# A nanobody against the molybdopterin synthase catalytic subunit

The starting design was a 122-residue nanobody (VHH) modeled against the molybdopterin synthase catalytic subunit from Opitutae.

Target sequence: MFLLTEQPIQPPLLKQSLLHHDCGGFASFEGWVRDWNEGRRVQSLLYESFEELALKEGEKVIEEARKRFPIRDVKAVHRTGHLELGEITIWIGVASRHREEAFMACRYAIDAIKARLPIWKKEFYLNGETAWVGCSHCSKLKQKNEATCTQ

Starting nanobody: QVQLVESGGGVVQAGGSLRLSCAASGSGAIILAMAWYRQAPGNVRRLVAAIIFEIGLTNYEDSVRGRFTISRDNAENTVSLQMNSLKPEDTAIYYCNVRYATQTRIPRQESWGQGTQVTVSS

The predicted pose of the binder on its target:
């Protein structure tokens, strides 16, 4: 299952929902808002998405993980909207009989979500500037503004 | 704001083809994704096809997969929808949608076209 939410992610509830008594392995990944990215001090983030497309593509990633790895269950939740430092941006959990497949499926899922889903990040910096990150066209905007910015 | 100019709608016989086009313009904006939606009489507007501009990833509604092809021209900020093997059920108003980035703090940056009629006669 893949979800988008504007509400704070609650890992204990998500982990509990993945408990299966025939599973001895569990792996998870949490993405956090950091105060530093690419030489700049980050104050907060904004995540935007193309919601309908992100949900459909996210479901495909989940199904691919289930088909490629012998796992029991997998869930992923991506936060959208405005986030403060230290908040969880994405959570992924995988339950499996043994640890190897849990790690492999968790890694596959995070890499595929970051590569494929139409979810975009805008960083808000301490100096009041902003930038869209992880988009080559957004990098061109940043480069154009770089002629007038000291960072 | 990004402005959209749609073209290519019209009347066609079942089994025929049409090509829709949508051009996005607006200074200081970067196109992230473009999509076509459609609305049949008495129904809600529904996603038909979408493309993520940077990576070219496409997605289609099941009823059009294999018949419709969405494509992009990054230099012209244009999306096209090639519609083949048209059926009467494809009759609808088709709307272009764009998701874009700017320097503003406004979330959910998007714009809609005014719509173009596609009519498929039996």
């Amino acid at each position: 299952m893949f979800l988008l939410t504007e509400q704070p992610i609650q890992p204990p509830l998500l982990k509990q929902s993945l408990l299966h008594h025939d599973c001895g392995g569990f792996a998870s990944f949490e993405g956090w808002v950091r105060d530093w990215n690419e030489g700049r001090r980050v104050q907060s983030l904004l995540y935007e998405s193309f919601e309908e497309l992100a949900l459909k593509e996210g479901e495909k990633v989940i199904e691919e993980a289930r088909k490629r790895f012998p796992i029991r269950d997998v869930k992923a939740v991506h936060r959208t909207g405005h986030l403060e430092l230290g908040e969880i941006t994405i959570w992924i959990g995988v339950a499996s009989r043994h640890r190897e497949e849990a790690f492999m499926a968790c890694r596959y899922a995070i890499d595929a979500i970051k590569a494929r889903l139409p979810i975009w990040k805008k960083e808000f910096y301490l100096n009041g500037e902003t930038a869209w990150v992880g988009c080559s066209h957004c990098s061109k905007l940043k480069q154009k503004n770089e002629a007038t910015c000291t960072q | 704001q990004v402005q959209l100019v749609e073209s290519g709608g019209g009347v066609v016989q079942a089994g025929g083809s049409l090509r829709l086009s949508c051009a996005a313009s607006g200074s200081g904006a970067i196109i992230l994704a473009m999509a076509w939606y459609r609305q049949a009489p008495g129904n809600v507007r529904r996603l038909v096809a979408a493309i993520i501009f940077e990576i070219g990833l496409t997605n289609y509604e099941d009823s059009v997969r294999g018949r419709f092809t969405i494509s992009r021209d990054n230099a012209e900020n244009t999306v096209s929808l090639q519609m083949n093997s048209l059926k009467p059920e494809d009759t609808a108003i088709y709307y272009c949608n764009v998701r874009y980035a700017t320097q503003t703090r406004i979330p959910r940056q998007e714009s809609w076209g005014q719509g173009t009629q596609v009519t498929v006669s039996s």

Numbering runs sequentially along each chain, not by an antibody scheme. The nanobody's CDR1 lay against target Phe50 and Trp120, CDR2 against Leu53, Glu57, Arg116 and Pro118, and CDR3 along strands carrying Glu48, Lys122 and Trp132. Framework residues Tyr37 and Leu47 met target Glu52.

All structures and binding effects were computed, and none was tested experimentally. Each mutant carried replacements in the nanobody and was compared with the parent sequence, meaning the best design up to that point.

## 1. Ile30Ser

Ile30, in CDR1, rested against target His137 and Leu141. With Ile30Ser, the modeled complex seemed more loosely bound. The mutant could not be placed reliably, but a small polar serine probably covered that patch less well.

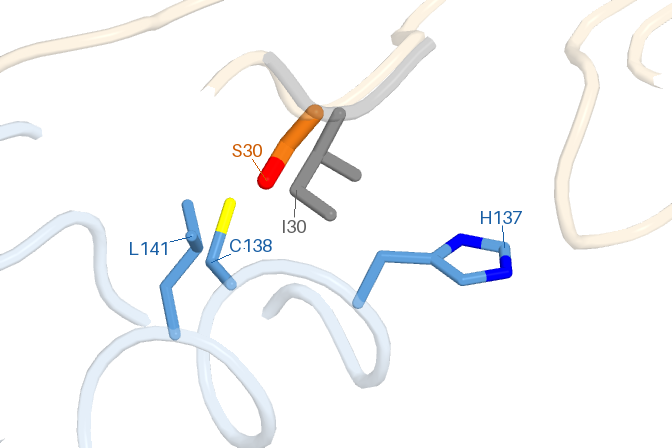
Ile30Ser overlaid on the parent's pose near target His137 and Leu141, with the old side chain gray, the new one orange and target residues blue. Here and below, any dashes link polar atoms that lie close in one sampled model; the text counts only contacts that most of the models share.

## 2. Leu57Met/Arg99Glu

CDR2's Leu57 touched target Glu57 and Arg116, while CDR3's Arg99 lay against target Phe50 and hydrogen-bonded to the Ser49 backbone. Applied to the parent sequence, Leu57Met/Arg99Glu was predicted to disfavor binding strongly. No dependable pose emerged. A negative charge near target Glu48 may have been costly, though the replacements were not separated.

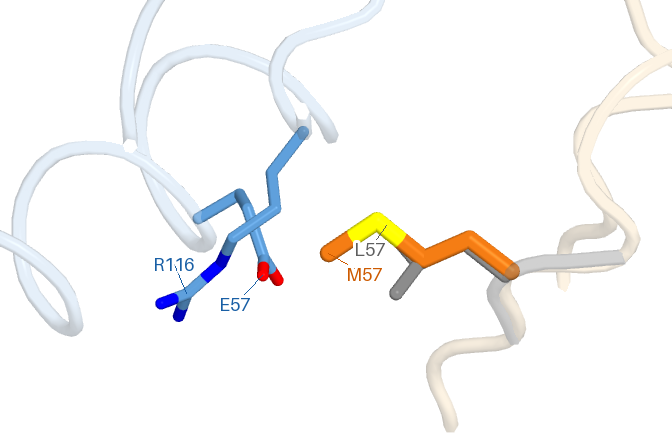
Leu57Met overlaid on the parent's pose beside target Glu57 and Arg116.

## 3. Leu32Pro

Leu32, in CDR1, leaned on target Trp120. When Leu32Pro was made, predicted binding went down, and the pose was uncertain. Proline restricts the backbone and has a shorter reach, so it may have distorted the loop or left the tryptophan uncovered.

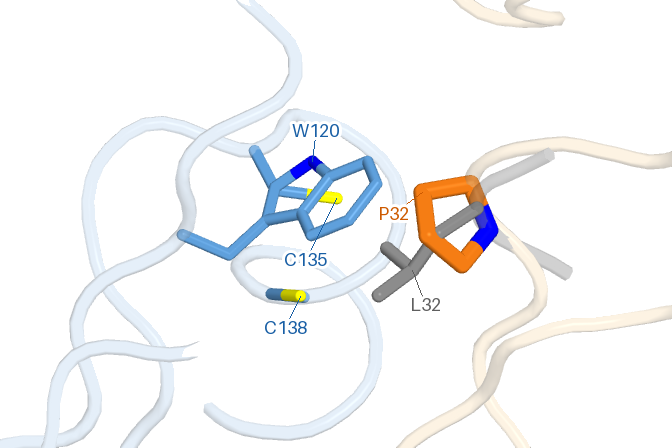
Leu32Pro overlaid on the parent's pose near target Trp120.

## 4. Ile52Lys

Ile52, in CDR2, sat against target Leu53 and Pro118. Ile52Lys gave a much looser predicted binder than the parent sequence. Without a trustworthy pose, the likeliest explanation was the cost of burying a charge between nonpolar side chains.

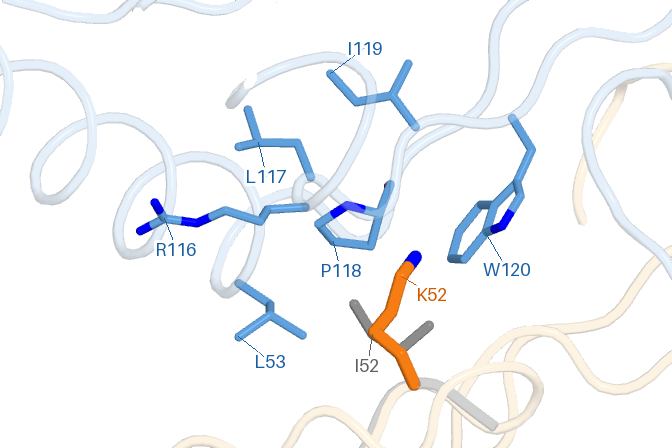
Ile52Lys overlaid on the parent's pose near target Leu53 and Pro118.

## 5. Ile30Leu

The parent sequence still had Ile30 against target His137 and Leu141. With Ile30Leu, the modeled complex seemed about as tightly bound. Leucine retained only the Leu141 contact, suggesting that a similar aliphatic group sufficed where serine had not. Isoleucine stayed.

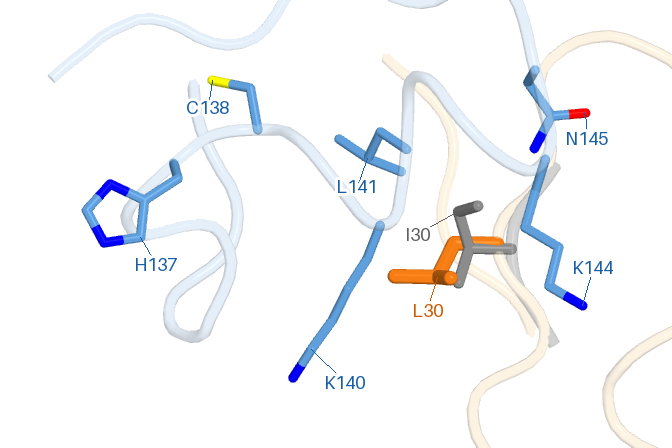
Ile30Leu beside target His137 and Leu141.

## 6. Ala29Val/Arg99His

CDR1's Ala29 had no persistent target contact, while Arg99 engaged target Phe50 and the Ser49 backbone. Ala29Val/Arg99His was predicted to favor binding, and this mutant became the parent sequence.

Val29 also stayed clear of the target. His99 kept the Phe50 contact without the hydrogen bond, and the pose shifted, with nanobody Arg108 now against target Trp120 and Trp132. That added aromatic contact may explain the gain, which could not be assigned to either replacement alone.

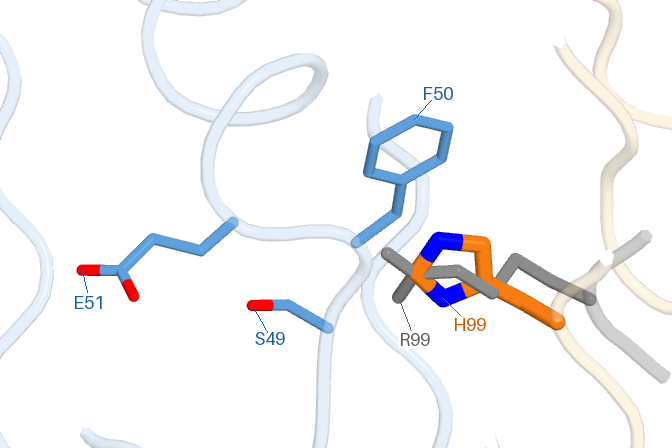
Arg99His beside target Ser49 and Phe50.

## 7. Leu32Tyr

Leu32 still rested on target Trp120. When Leu32Tyr was made, predicted binding fell sharply. Tyrosine kept that contact, but nanobody Glu54 lost its hydrogen bond to the target's Ser136 backbone. The larger ring may have disturbed the neighboring fit, although the contacts hardly explained so large a drop.

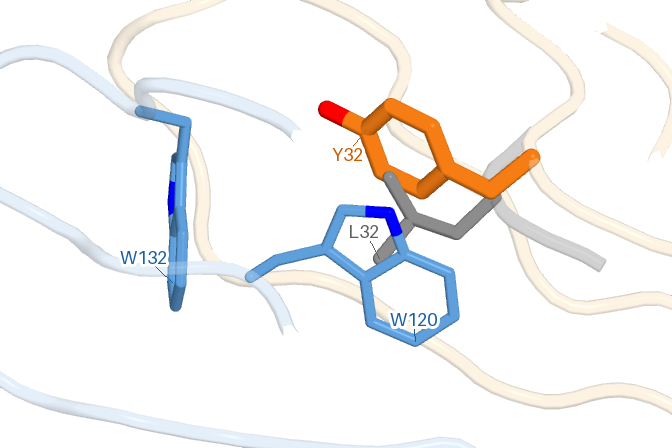
Leu32Tyr near target Trp120 and Trp132.

## 8. Ala35Tyr/Ala101Thr

CDR1's Ala35 touched target Phe50, and CDR3's Ala101 touched target Trp132. Ala35Tyr/Ala101Thr gave a far looser predicted binder, with no reliable pose. Both replacements added bulk where a methyl group already met an aromatic ring, so either could have caused crowding.

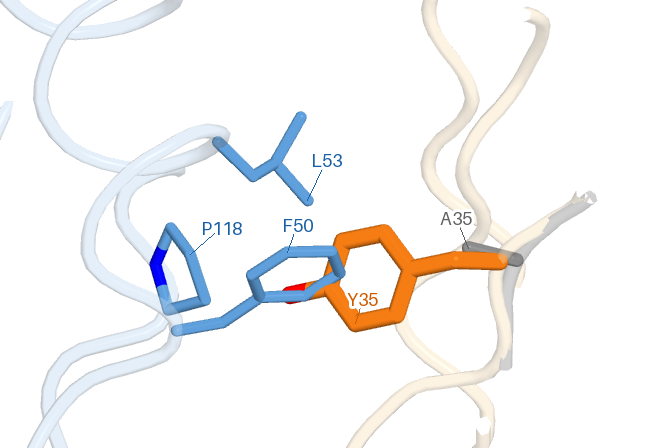
Ala35Tyr overlaid on the parent's pose near target Phe50, Leu53 and Pro118.

## 9. Arg108Val

Arg108, in CDR3, lay against target Glu48, Trp120 and Trp132. It hydrogen-bonded to Glu48 through its own backbone and also bonded to the target's Ser49 backbone. With Arg108Val, the modeled complex seemed more tightly bound, and the replacement was kept.

Valine gave up the Ser49 bond but preserved the rest. Nanobody His99 now reached target Trp120, and nanobody Thr104 touched and hydrogen-bonded to target Thr130. A compact, β-branched residue probably suited this strand-side position while leaving room for its neighbors.

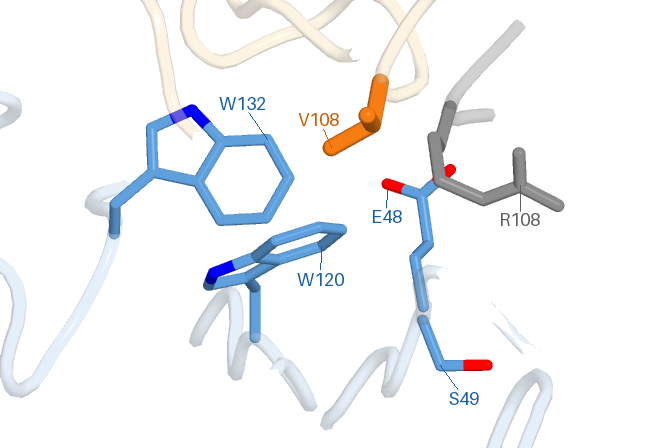
Arg108Val among target Glu48, Trp120 and Trp132.

## 10. Gln103Asp/Pro107Gly

In CDR3, Gln103 grazed target Trp132, and Pro107 brushed target Glu48 and Lys122. Gln103Asp/Pro107Gly was predicted to favor binding and was carried forward.

Asp103 made no lasting contact, and Gly107 only skimmed target Leu46, Glu48 and Trp132. Nanobody Ala33 regained contact with target Trp120, while nanobody Thr104 lost its interactions with Lys122 and Thr130. The contacts offered no clear explanation, though a more flexible loop might have settled better.

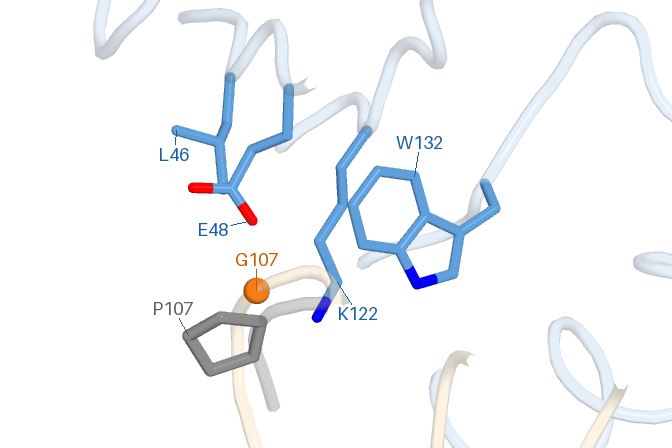
Pro107Gly near target Leu46, Glu48, Lys122 and Trp132.

## 11. His99Tyr/Asp103Glu

His99 lay against target Phe50 and Trp120, whereas Asp103 had no steady partner. When His99Tyr/Asp103Glu was made, predicted binding went down.

Tyr99 kept both aromatic contacts, and Glu103 grazed target Leu141, Gln143 and Lys144. Nanobody Ala50 gained contact with target Phe50, but nanobody Tyr37 lost it, and nanobody Asn59 lost a hydrogen bond to target Glu57. The larger ring may have unsettled the packing, although Glu103 could also have contributed.

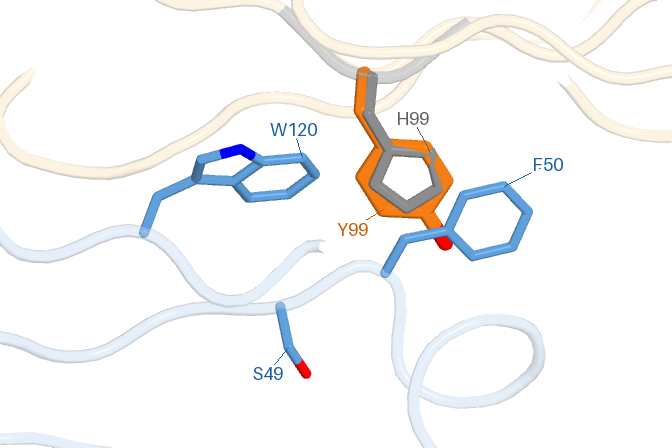
His99Tyr beside target Phe50 and Trp120.

## 12. Val108Trp

Val108 contacted target Glu48, Trp120 and Trp132, with a backbone hydrogen bond to Glu48. Val108Trp gave a much looser predicted binder.

Tryptophan kept all those interactions, but nanobody Ala33 and His99 lost target Trp120, and nanobody Tyr37 lost Phe50. The indole apparently made room at its neighbors' expense, consistent with valine also outperforming the long arginine.

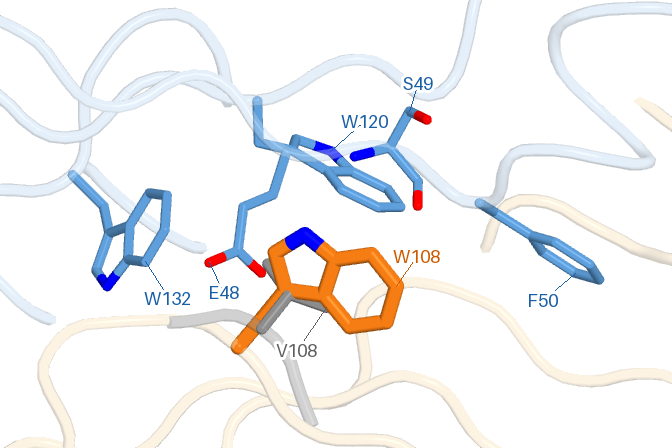
Val108Trp among target Glu48, Phe50, Trp120 and Trp132.

## 13. Leu32Trp/Asn59Phe

Leu32 touched target Trp120, while CDR2's Asn59 touched target Leu53 and hydrogen-bonded to Glu57. With Leu32Trp/Asn59Phe, the modeled complex seemed far more loosely bound.

Trp32 additionally reached target Trp132, and Phe59 met Leu53 and Glu57 without the hydrogen bond. The pose shifted, separating nanobody Tyr37 and Leu47 from close packing with target Glu52, and nanobody Leu57 from target Glu57. Excess bulk was a plausible cause, echoing Leu32Tyr, but the lost bond may also have mattered.

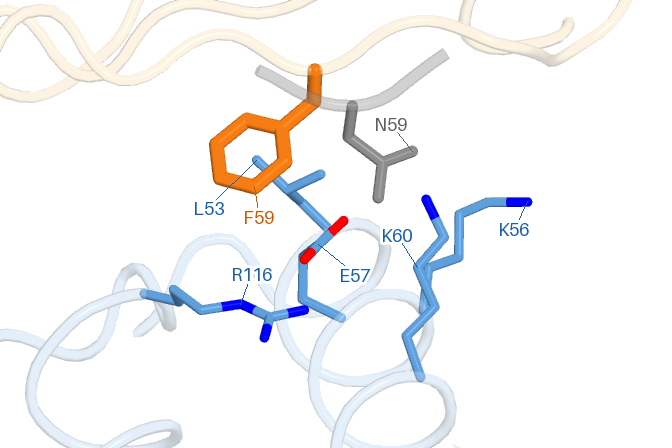
Asn59Phe near target Leu53, Lys56 and Glu57.

## 14. Gly28Tyr/Ile30Phe

In the current parent sequence, neither Gly28 nor Ile30 of CDR1 held a steady target contact. Gly28Tyr/Ile30Phe was predicted to disfavor binding strongly.

Tyr28 found no partner, while Phe30 reached target Trp132, Cys135, Cys138 and Cys149. Nanobody Thr104 recovered its backbone bond to target Lys122, but nanobody Val108 lost its bond to Glu48 and Tyr37 lost packing against Glu52. New peripheral contacts seemingly came at the cost of central ones, though losing glycine's flexibility was another possibility.

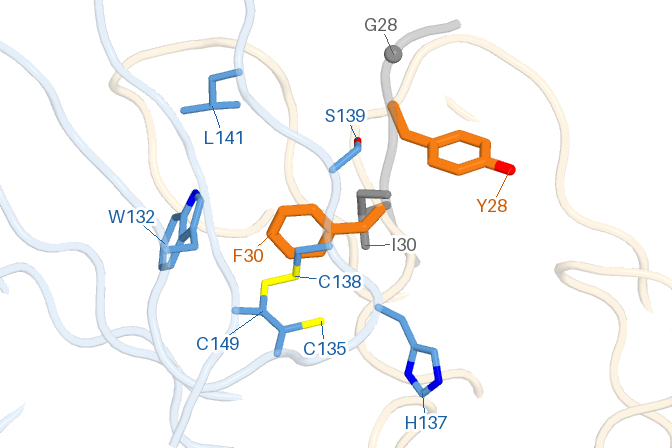
Ile30Phe and Gly28Tyr with target Trp132, Cys135, Cys138 and Cys149.

## 15. Asn59Met/Gly107Asp

Asn59 touched target Leu53 and hydrogen-bonded to Glu57, while Gly107 skimmed target Leu46, Glu48 and Trp132. When Asn59Met/Gly107Asp was made, predicted binding declined.

Met59 lay against target Leu53, Lys56 and Glu57 without the hydrogen bond, and nanobody Ile55 gained contact with target Arg116. Asp107 kept the same light contacts, but nanobody Val108 lost its backbone bond to Glu48. The two lost bonds, perhaps with repulsion between Asp107 and target Glu48, probably outweighed the added packing.

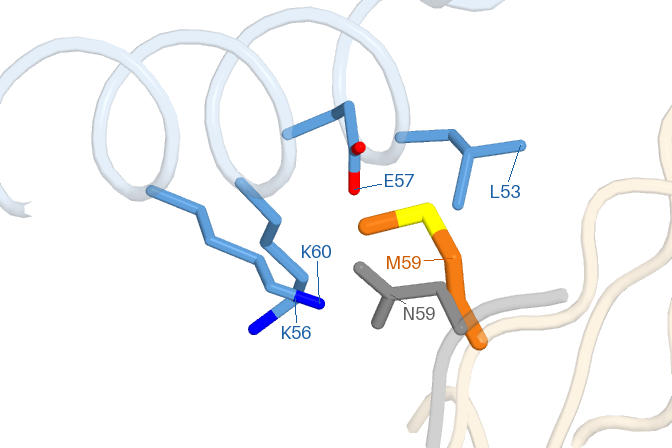
Asn59Met near target Leu53, Lys56 and Glu57.

## What the predictions favored

The best design was mutant 10, carrying Ala29Val/Arg99His/Gln103Asp/Pro107Gly/Arg108Val. It was predicted to bind far better than the starting nanobody, with a confidently modeled interface.

Final nanobody: QVQLVESGGGVVQAGGSLRLSCAASGSGVIILAMAWYRQAPGNVRRLVAAIIFEIGLTNYEDSVRGRFTISRDNAENTVSLQMNSLKPEDTAIYYCNVHYATDTRIGVQESWGQGTQVTVSS

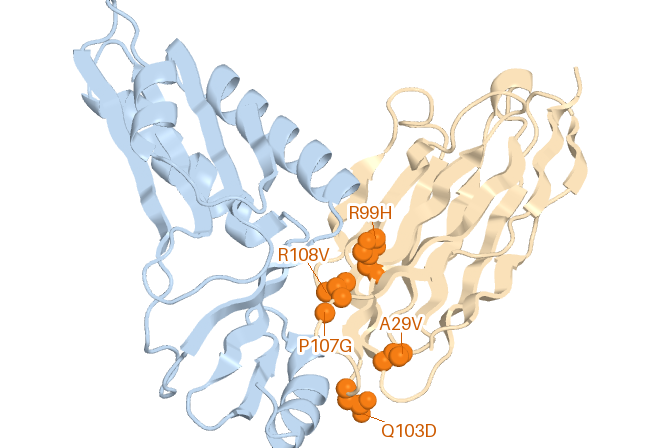
The final complex, with the target pale blue, the nanobody pale orange and side chains that differ from the start as orange spheres.

The interface centered on target Phe50, Trp120 and Trp132. Against these rings, the predictions favored small or medium nanobody side chains: Leu32, Ala33, Ala35, His99, Ala101 and Val108. Valine at 108 had the clearest support, having been tested alone against both arginine and tryptophan.

Around that center, the favored design kept nonpolar Ile52 against target Pro118 and Leu57 against target Glu57 and Arg116. Nanobody Tyr37, Glu54 and Asn59 hydrogen-bonded to target Glu52, Ser136 and Glu57, respectively, while the backbones of nanobody Ile106 and Val108 bonded to target Lys122 and Glu48.

The predictions argued against lysine at nanobody position 52, serine at 30, proline at 32 and large rings at 32 or 108. Less certainly, since these came from paired replacements, they discouraged added bulk at 35 or 101, glutamate or tyrosine at 99, and nonpolar residues at 59. Overall, they favored a compact fit that preserved neighboring contacts over larger side chains that reached more of the target.